# Sequence changes in a minibinder against ribosomal protein uS7

The target was the bacterial small ribosomal subunit protein uS7.

Target sequence: MPRKGHVRKRETQPDTKFGNTVLTKFINKVMLDGKKSTAESIVYEALDKAGEKLGVQAVEVFEKAMENVKPLVEVRSRRVGGATYQVPVEVAPARAQALAIRWIINFSRGKKGMPMADRLSREFIDAYKGEGSSMKKREDTHKMAEANRAFAHYRW

Starting binder: SRVMRRIRQLMDRADTPEEFFEAQLKYILEEVSLEELRETLESEEFHEAMERFVERVREIARRQ

Predicted structure:
């Protein structure tokens, strides 16, 4: 039997309300100063409000918003011979998930004049519809990749 | 097309590749859909304009 103090590697647990592991990662990224129950309340309120407005299940809002926001490609800086180049690269699944979480949270925090739950709710609704600041960021990321690929064809 | 006309204007105003890339990127991010961008970047019209621009920029550099 395991002894007290034996530490196993911890995997991300499903969230307490919907049983979704990715949502736990999202809540953890919202959390400030270790206040997980506060972050949970904020995120669950946001998704409940968004689900009510959209007429769908709260967890469906989260899953579709996340899938919509995930980028497929991005640019990475690469230094060659003293010059810096922006190189298009495909985005791995784990990074795409992390970027989508980051963008939704950051753009929500950038909204002012309302509680965080309302900020997140608005961003979730927009992302669910394929709109809003997070989707704009995804599109710009893809445009950056396309432009850099085309520009690299030419010798200056 | 609308996008190509603007791109040519940006090429005409730029004296260096960096000036063009910076200006076109701003235009693309603000005013061009991803679909329009892909169509433009694949067109023969775009590549012909780019070849002329590259030659012009190289000629400017040679005069230094």

All structures and binding effects here are model predictions, and experiments might show something different.

## Round 1: Leu29Met and Arg58Tyr

This pair ranked worse than the starting design. In binder helix 2, Met29 preserved leucine's packing on target Asp140 and Lys143 but lost the backbone hydrogen bond to Lys136. In helix 4, Tyr58 only grazed target Arg155, whose backbone Arg58 had hydrogen-bonded. Either loss may have mattered.

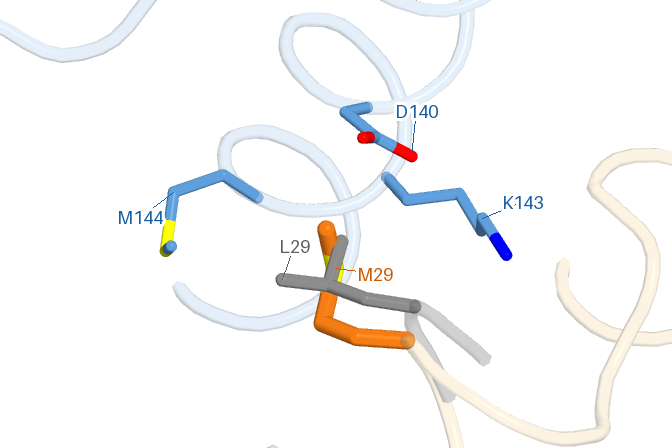
Leu29Met beside target Asp140, Lys143 and Met144, with the old side chain gray, the new one orange and target residues blue. Only one of the repeated predictions is pictured each time, with dashes for its possible hydrogen bonds; the description keeps to bonds found in a majority of the models.

## Round 2: Pro17Ile, Phe21Asn, Ile28Glu and Leu41Pro

These changes were predicted to be very harmful, and the binder could not be placed reliably. Originally, Pro17 had rested on target Trp156, Phe21 on Ala147 and Phe151, Ile28 on Lys143, and Leu41 on Glu146 and Ala150. Polar replacements probably weakened this packing, while proline may have disrupted binder helix 3.

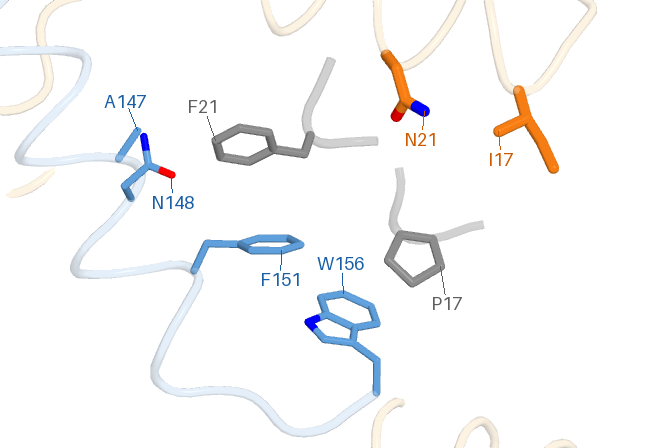
Phe21Asn and Pro17Ile overlaid on the baseline pose, near target Ala147, Phe151 and Trp156.

## Round 3: Leu29Ala and Leu41Arg

The variant ranked far worse, with no dependable binding geometry. Alanine offered little to replace leucine's packing on target Asp140 and Lys143. Arg41 could in principle have paired with target Glu146, but its long, charged side chain may have fitted poorly beside Ala150.

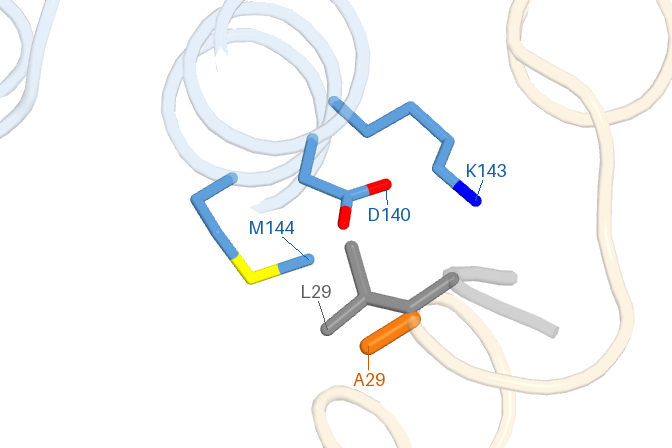
Leu29Ala near target Asp140, Lys143 and Met144.

## Round 4: Leu34Lys, Leu41Asn, Phe53Glu and Arg58Phe

Together these were expected to hurt badly, and the model settled on no clear complex. Polar groups replaced the binder's nonpolar cover for target His142 and Lys143 (Leu34), Glu146 and Ala150 (Leu41), and Trp156 (Phe53). Phenylalanine also lacked the donor for Arg58's hydrogen bond. The individual effects could not be separated.

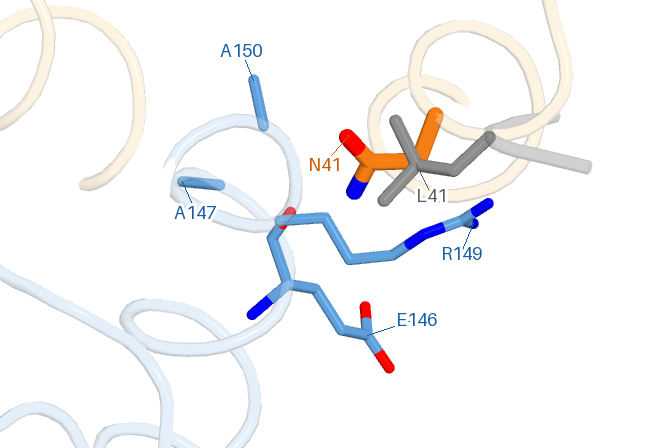
Leu41Asn beside target Glu146, Ala147 and Ala150.

## Round 5: Leu37Asp and Arg38Lys

This helix 3 variant was predicted to bind far worse, and its placement was uncertain. Binder Leu37 had packed on target Lys143, and Arg38 had formed a salt bridge with Glu146. Both new charges complemented those partners, suggesting that nonpolar packing or arginine's geometry mattered beyond charge alone.

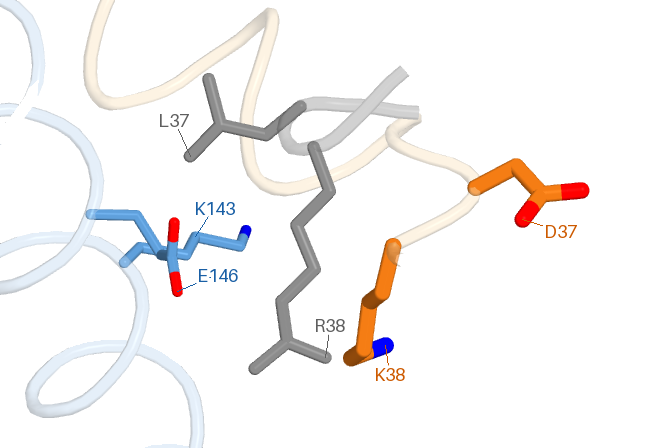
Arg38Lys and Leu37Asp overlaid on the baseline pose, with target Lys143 and Glu146.

## Round 6: Ile28Val and Arg58Tyr

The combination ranked far worse and yielded no trustworthy pose. Valine shortened a binder side chain that had packed on target Lys143, and tyrosine again displaced the arginine bonded to the Arg155 backbone. Both Tyr58 variants had fared poorly, although neither tested it alone.

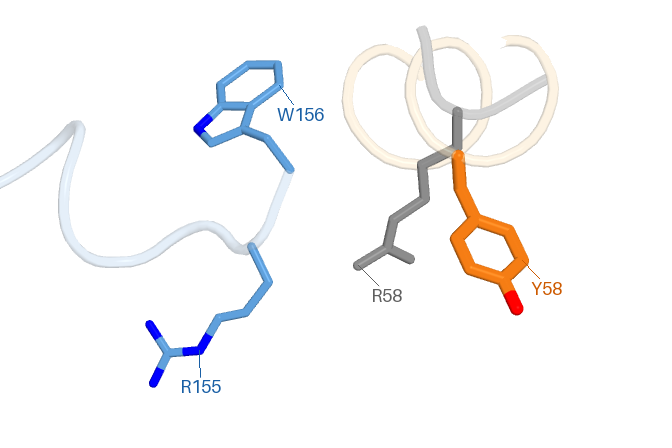
Arg58Tyr overlaid on the baseline pose, near target Arg155 and Trp156.

## Round 7: Pro17Lys and Leu25Glu

These helix 2 changes were predicted to bind better and became the baseline. Binder Lys17 still packed on target Trp156, and Glu25 on Met144, so the contacts did not explain the gain. Both side chains can pack through their methylene groups while leaving a charged tip in water, which may have suited partly exposed positions.

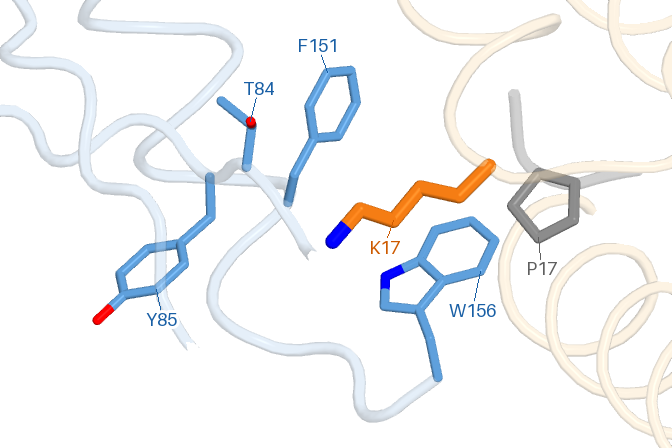
Pro17Lys near target Tyr85, Phe151 and Trp156.

## Round 8: Phe21His, Leu29Met, Val54Ala and Arg58Ser

This set was expected to hurt substantially. Baseline Phe21 had packed on target Phe151 and Trp156, whereas His21 only brushed Phe151. Ala54 gave up valine's packing on Tyr154 and Trp156, and Ser58 lost the bond to Arg155. Met29 kept its packing, but its backbone bonded to Lys143 instead of Lys136. Thinner coverage of the target's aromatic end was a likely cause.

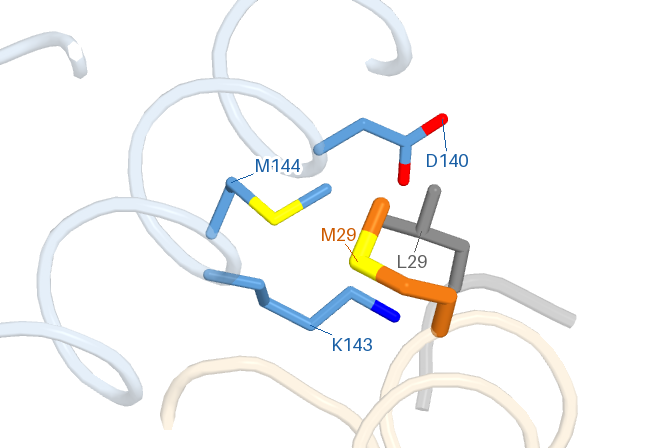
Leu29Met against target Asp140, Lys143 and Met144.

## Round 9: Glu25Leu, Val32Ala, Met50Phe and Val54Leu

The resulting binder ranked far worse and could not be positioned with confidence. Leu25 restored the original residue facing target Met144, and Ala32 trimmed a loop residue whose backbone had bonded to Lys143. Enlarging both Met50 and Val54 might have crowded target Tyr154 and Trp156, but no reliable structure confirmed this.

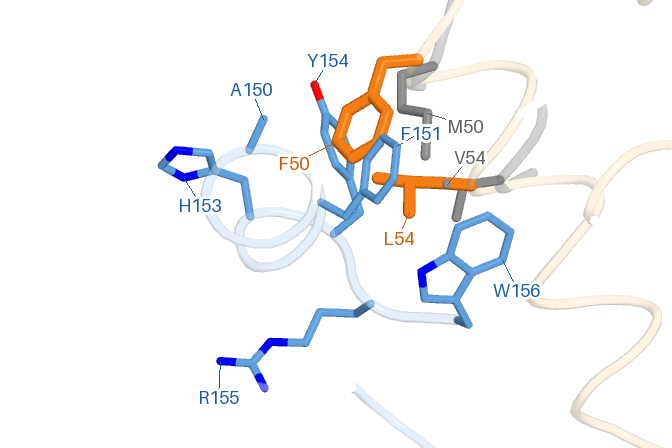
Met50Phe and Val54Leu overlaid on the baseline pose, with target Phe151, Tyr154 and Trp156.

## Round 10: Ile28Phe and Val54Gly

The pair was predicted to be very harmful. Binder Phe28 kept the backbone bond to target Lys143, but its packing moved from Lys143 and Met144 to Ala147 and Phe151. Gly54 left Tyr154 and scarcely reached Trp156, which binder Val57 also stopped contacting. Glycine may have both opened a gap and loosened helix 4.

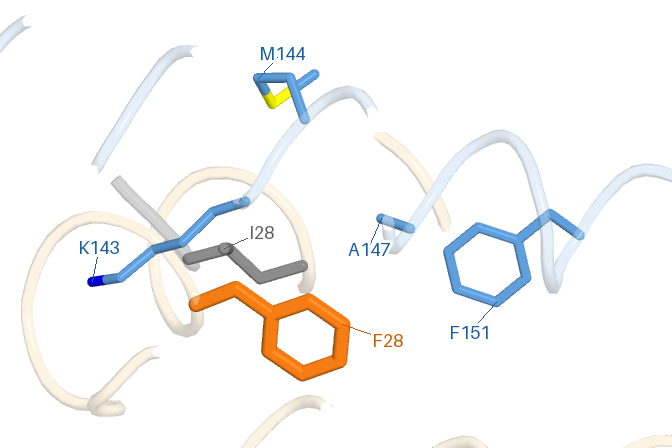
Ile28Phe among target Lys143, Met144, Ala147 and Phe151.

## Round 11: Phe21Leu, Glu25Met, Ile28Ala and Leu37Phe

This variant ranked worse than the baseline. Binder Leu21 held target Phe151 but lost Trp156, while Ala28 retained only its backbone bond to Lys143. Met25 additionally reached Lys143, Phe37 reached Ala147, and Leu34 gained contact with Glu139. These additions apparently did not offset the losses, which included Leu29's packing on target Met144.

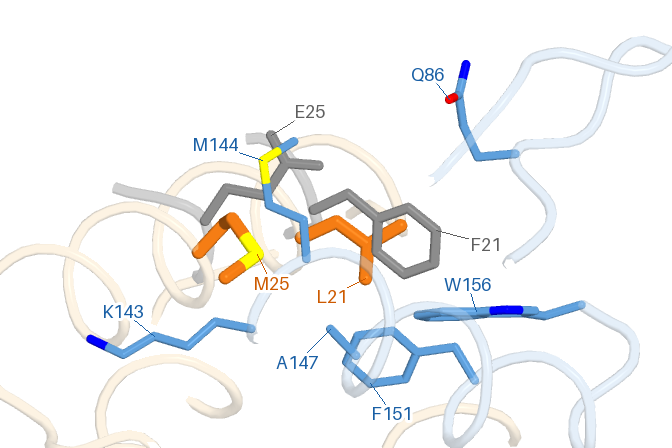
Glu25Met and Phe21Leu with target Lys143, Met144, Phe151 and Trp156.

## Round 12: Lys17Phe and Leu34Asp

Binding was predicted to be much worse. Binder Phe17 kept target Trp156 and added Tyr85, while Asp34 traded leucine's packing on His142 and Lys143 for a salt bridge to Lys143. Meanwhile, binder Arg38 lost its salt bridge to Glu146, and Leu29 its backbone bond to Lys136. The new ion pair may have come at the cost of seating helix 3 well.

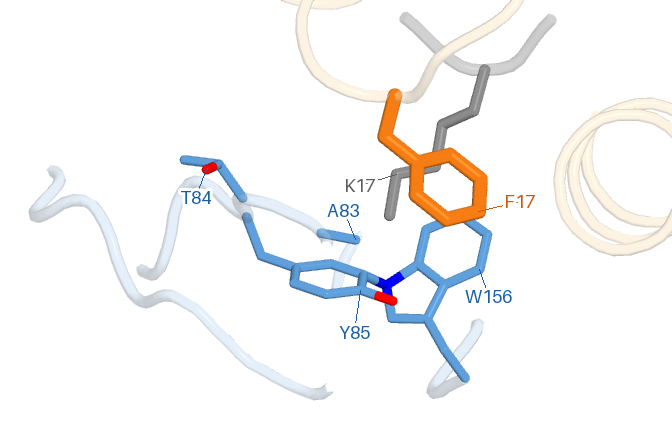
Lys17Phe near target Thr84, Tyr85 and Trp156.

## Round 13: Phe20Trp, Leu29Phe, Phe46Trp and Glu51Leu

These changes ranked far worse, leaving the binding mode unresolved. Binder Phe20 and Phe46 had both packed on target Phe151, Leu29 on Asp140, Lys143 and Met144, and Glu51 on Tyr154. The larger rings may have overfilled the interface or the binder's own core.

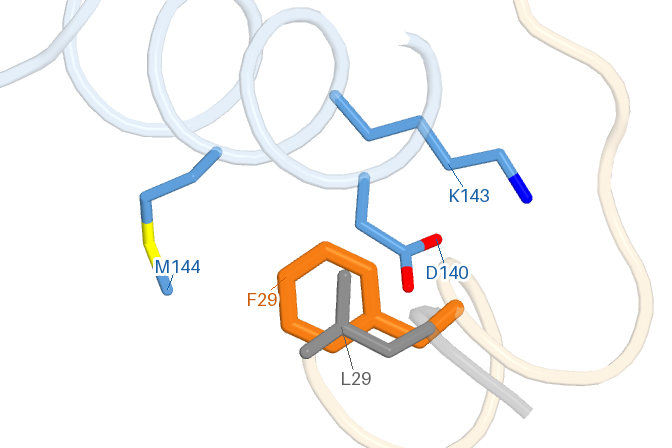
Leu29Phe beside target Asp140, Lys143 and Met144.

## Round 14: Gln24Arg, Glu25Val, Phe46Glu and Val54Ala

The group was expected to hurt severely, and no convincing complex emerged. Arg24 and Glu46 put charges at binder positions that had packed on target Phe151, probably a poor match for that ring. Val25 shortened the side chain facing Met144, and Ala54 again reduced the one facing Tyr154 and Trp156.

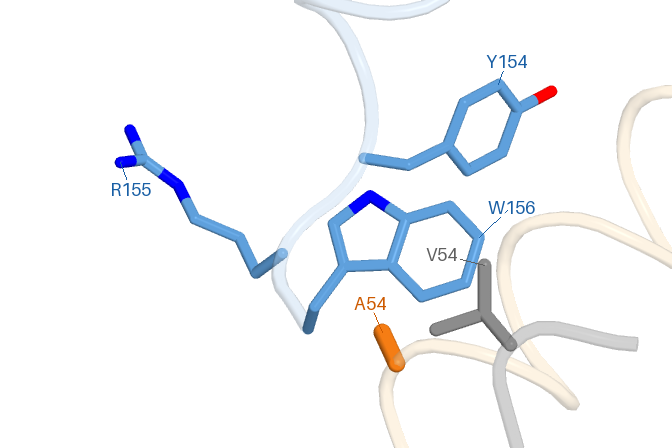
Val54Ala overlaid on the baseline pose, near target Tyr154 and Trp156.

## Round 15: Glu25Met, Met50Phe, Glu51Gln and Phe53Leu

This combination was predicted to bind far worse. Binder Met25 still met target Met144, Phe50 still packed on Phe151, Tyr154 and Trp156, and Leu53 stayed on Trp156. Only Gln51 clearly withdrew, from Tyr154. The contacts did little to explain so large a decline.

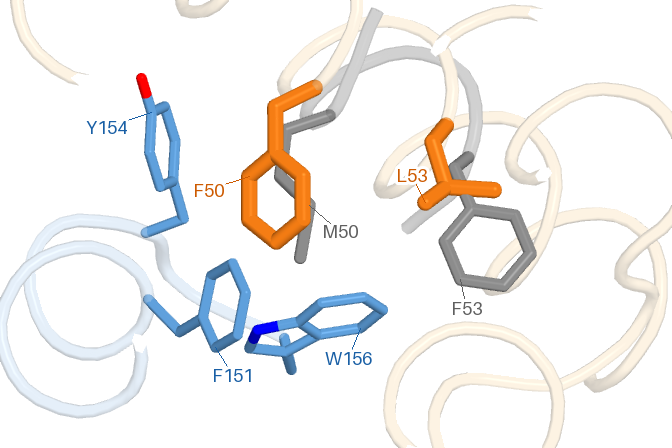
Met50Phe and Phe53Leu against target Phe151, Tyr154 and Trp156.

## Round 16: Arg38Ala and Leu41Ile

The two helix 3 changes were predicted to be harmful. Binder Ile41 preserved packing on target Glu146 and Ala150, but Ala38 could form no salt bridge and hardly contacted Glu146. Binder Leu34 and Leu37 gained packing on that glutamate, seemingly without making up for the missing ion pair.

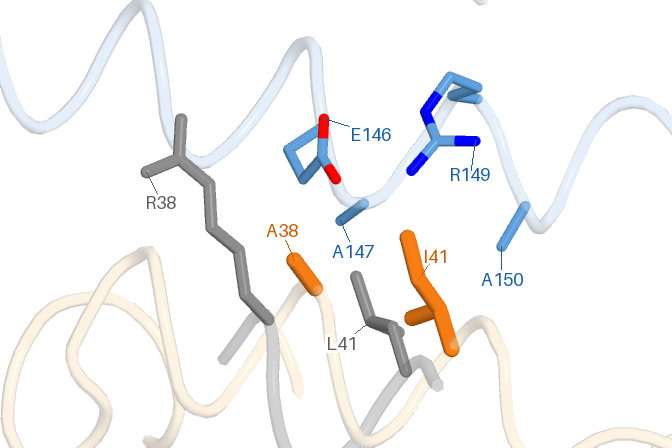
Leu41Ile and Arg38Ala with target Glu146, Ala147 and Ala150.

## Round 17: Phe21Gln, Ser33Thr, His47Lys and Met50Val

This set ranked worse. Binder Gln21 lost target Trp156 and only skimmed Phe151, Lys47 lacked histidine's hydrogen bond and packing with Tyr154, and the shorter Val50 no longer reached Trp156. Binder Gln24 also lost Phe151, while loop residue Thr33, like serine, stayed marginal to Glu139 and Lys143. The target's aromatic rings were probably left too exposed.

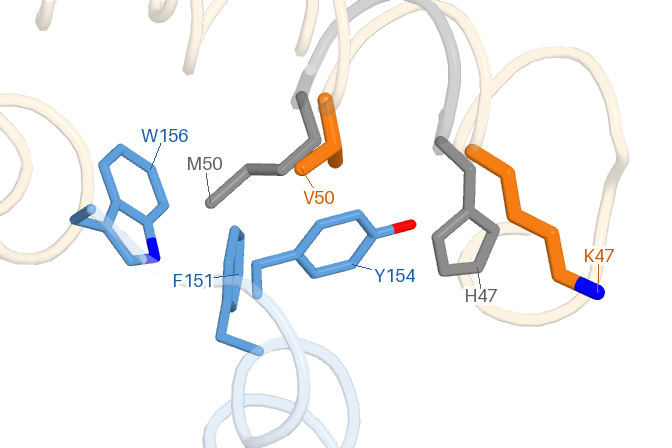
Met50Val and His47Lys near target Phe151, Tyr154 and Trp156.

## Round 18: Phe21Gln, Gln24Phe, Ser33Thr and Met50Phe

These changes were expected to help and were carried forward. Binder Gln21 kept only target Trp156, but Phe24 covered Ala147 as well as Phe151. Phe50 retained methionine's partners, Phe151, Tyr154 and Trp156, and Thr33 remained peripheral. Binder Phe20 gained Trp156 and His47 added a backbone hydrogen bond with Tyr154, although Phe46, Val54 and Val57 lost some packing.

Phe24 may have taken over the role of the ring removed from position 21. The other changes had all appeared in poorer variants, but none of the four was tested alone.

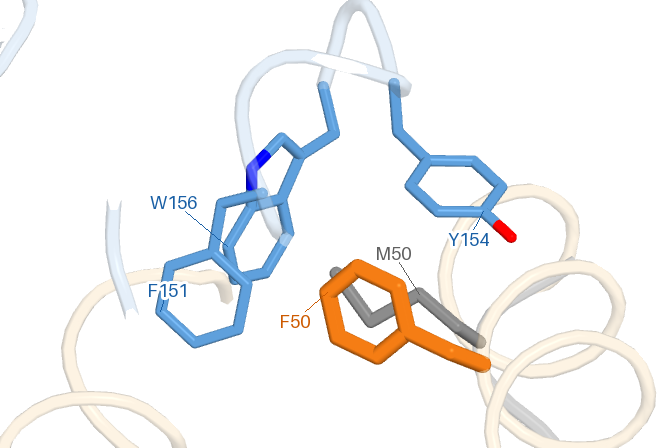
Met50Phe against target Phe151, Tyr154 and Trp156.

## The resulting design and what the target favored

The best design combined Pro17Lys, Phe21Gln, Gln24Phe, Leu25Glu, Ser33Thr and Met50Phe. It ranked far better than the start, with a confidently predicted interface.

Final binder: SRVMRRIRQLMDRADTKEEFQEAFEKYILEEVTLEELRETLESEEFHEAFERFVERVREIARRQ

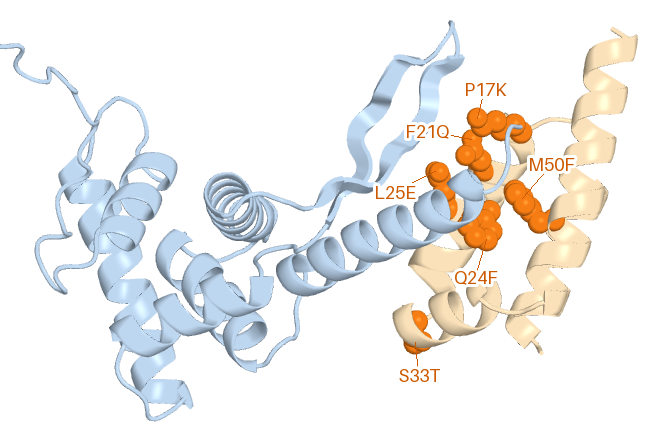
The whole final complex, with the target pale blue, the binder pale orange and side chains that differ from the start as orange spheres.

Because changes always came in groups, these preferences are inferences. The predictions favored covering target Phe151, Tyr154 and Trp156 with phenylalanines at binder positions 20, 24, 50 and 53, supported by Val54. His47 and Arg58 supplied hydrogen bonds to Tyr154 and the Arg155 backbone.

Along the target's helix, they favored aliphatic Ile28, Leu29, Leu34 and Leu37 around Lys143, with backbone hydrogen bonds from binder residues 28, 29 and 32. Target Glu146 was best served by a salt bridge from Arg38 and packing from Leu41. Long polar side chains were accommodated at binder positions 17 and 25, and at 21 alongside Phe24 and Phe50.

The predictions disfavored variants that put charges in place of the helix 3 leucines, shrank Ile28 or Val54, replaced Arg38, His47 or Arg58, or enlarged several tightly packed residues at once.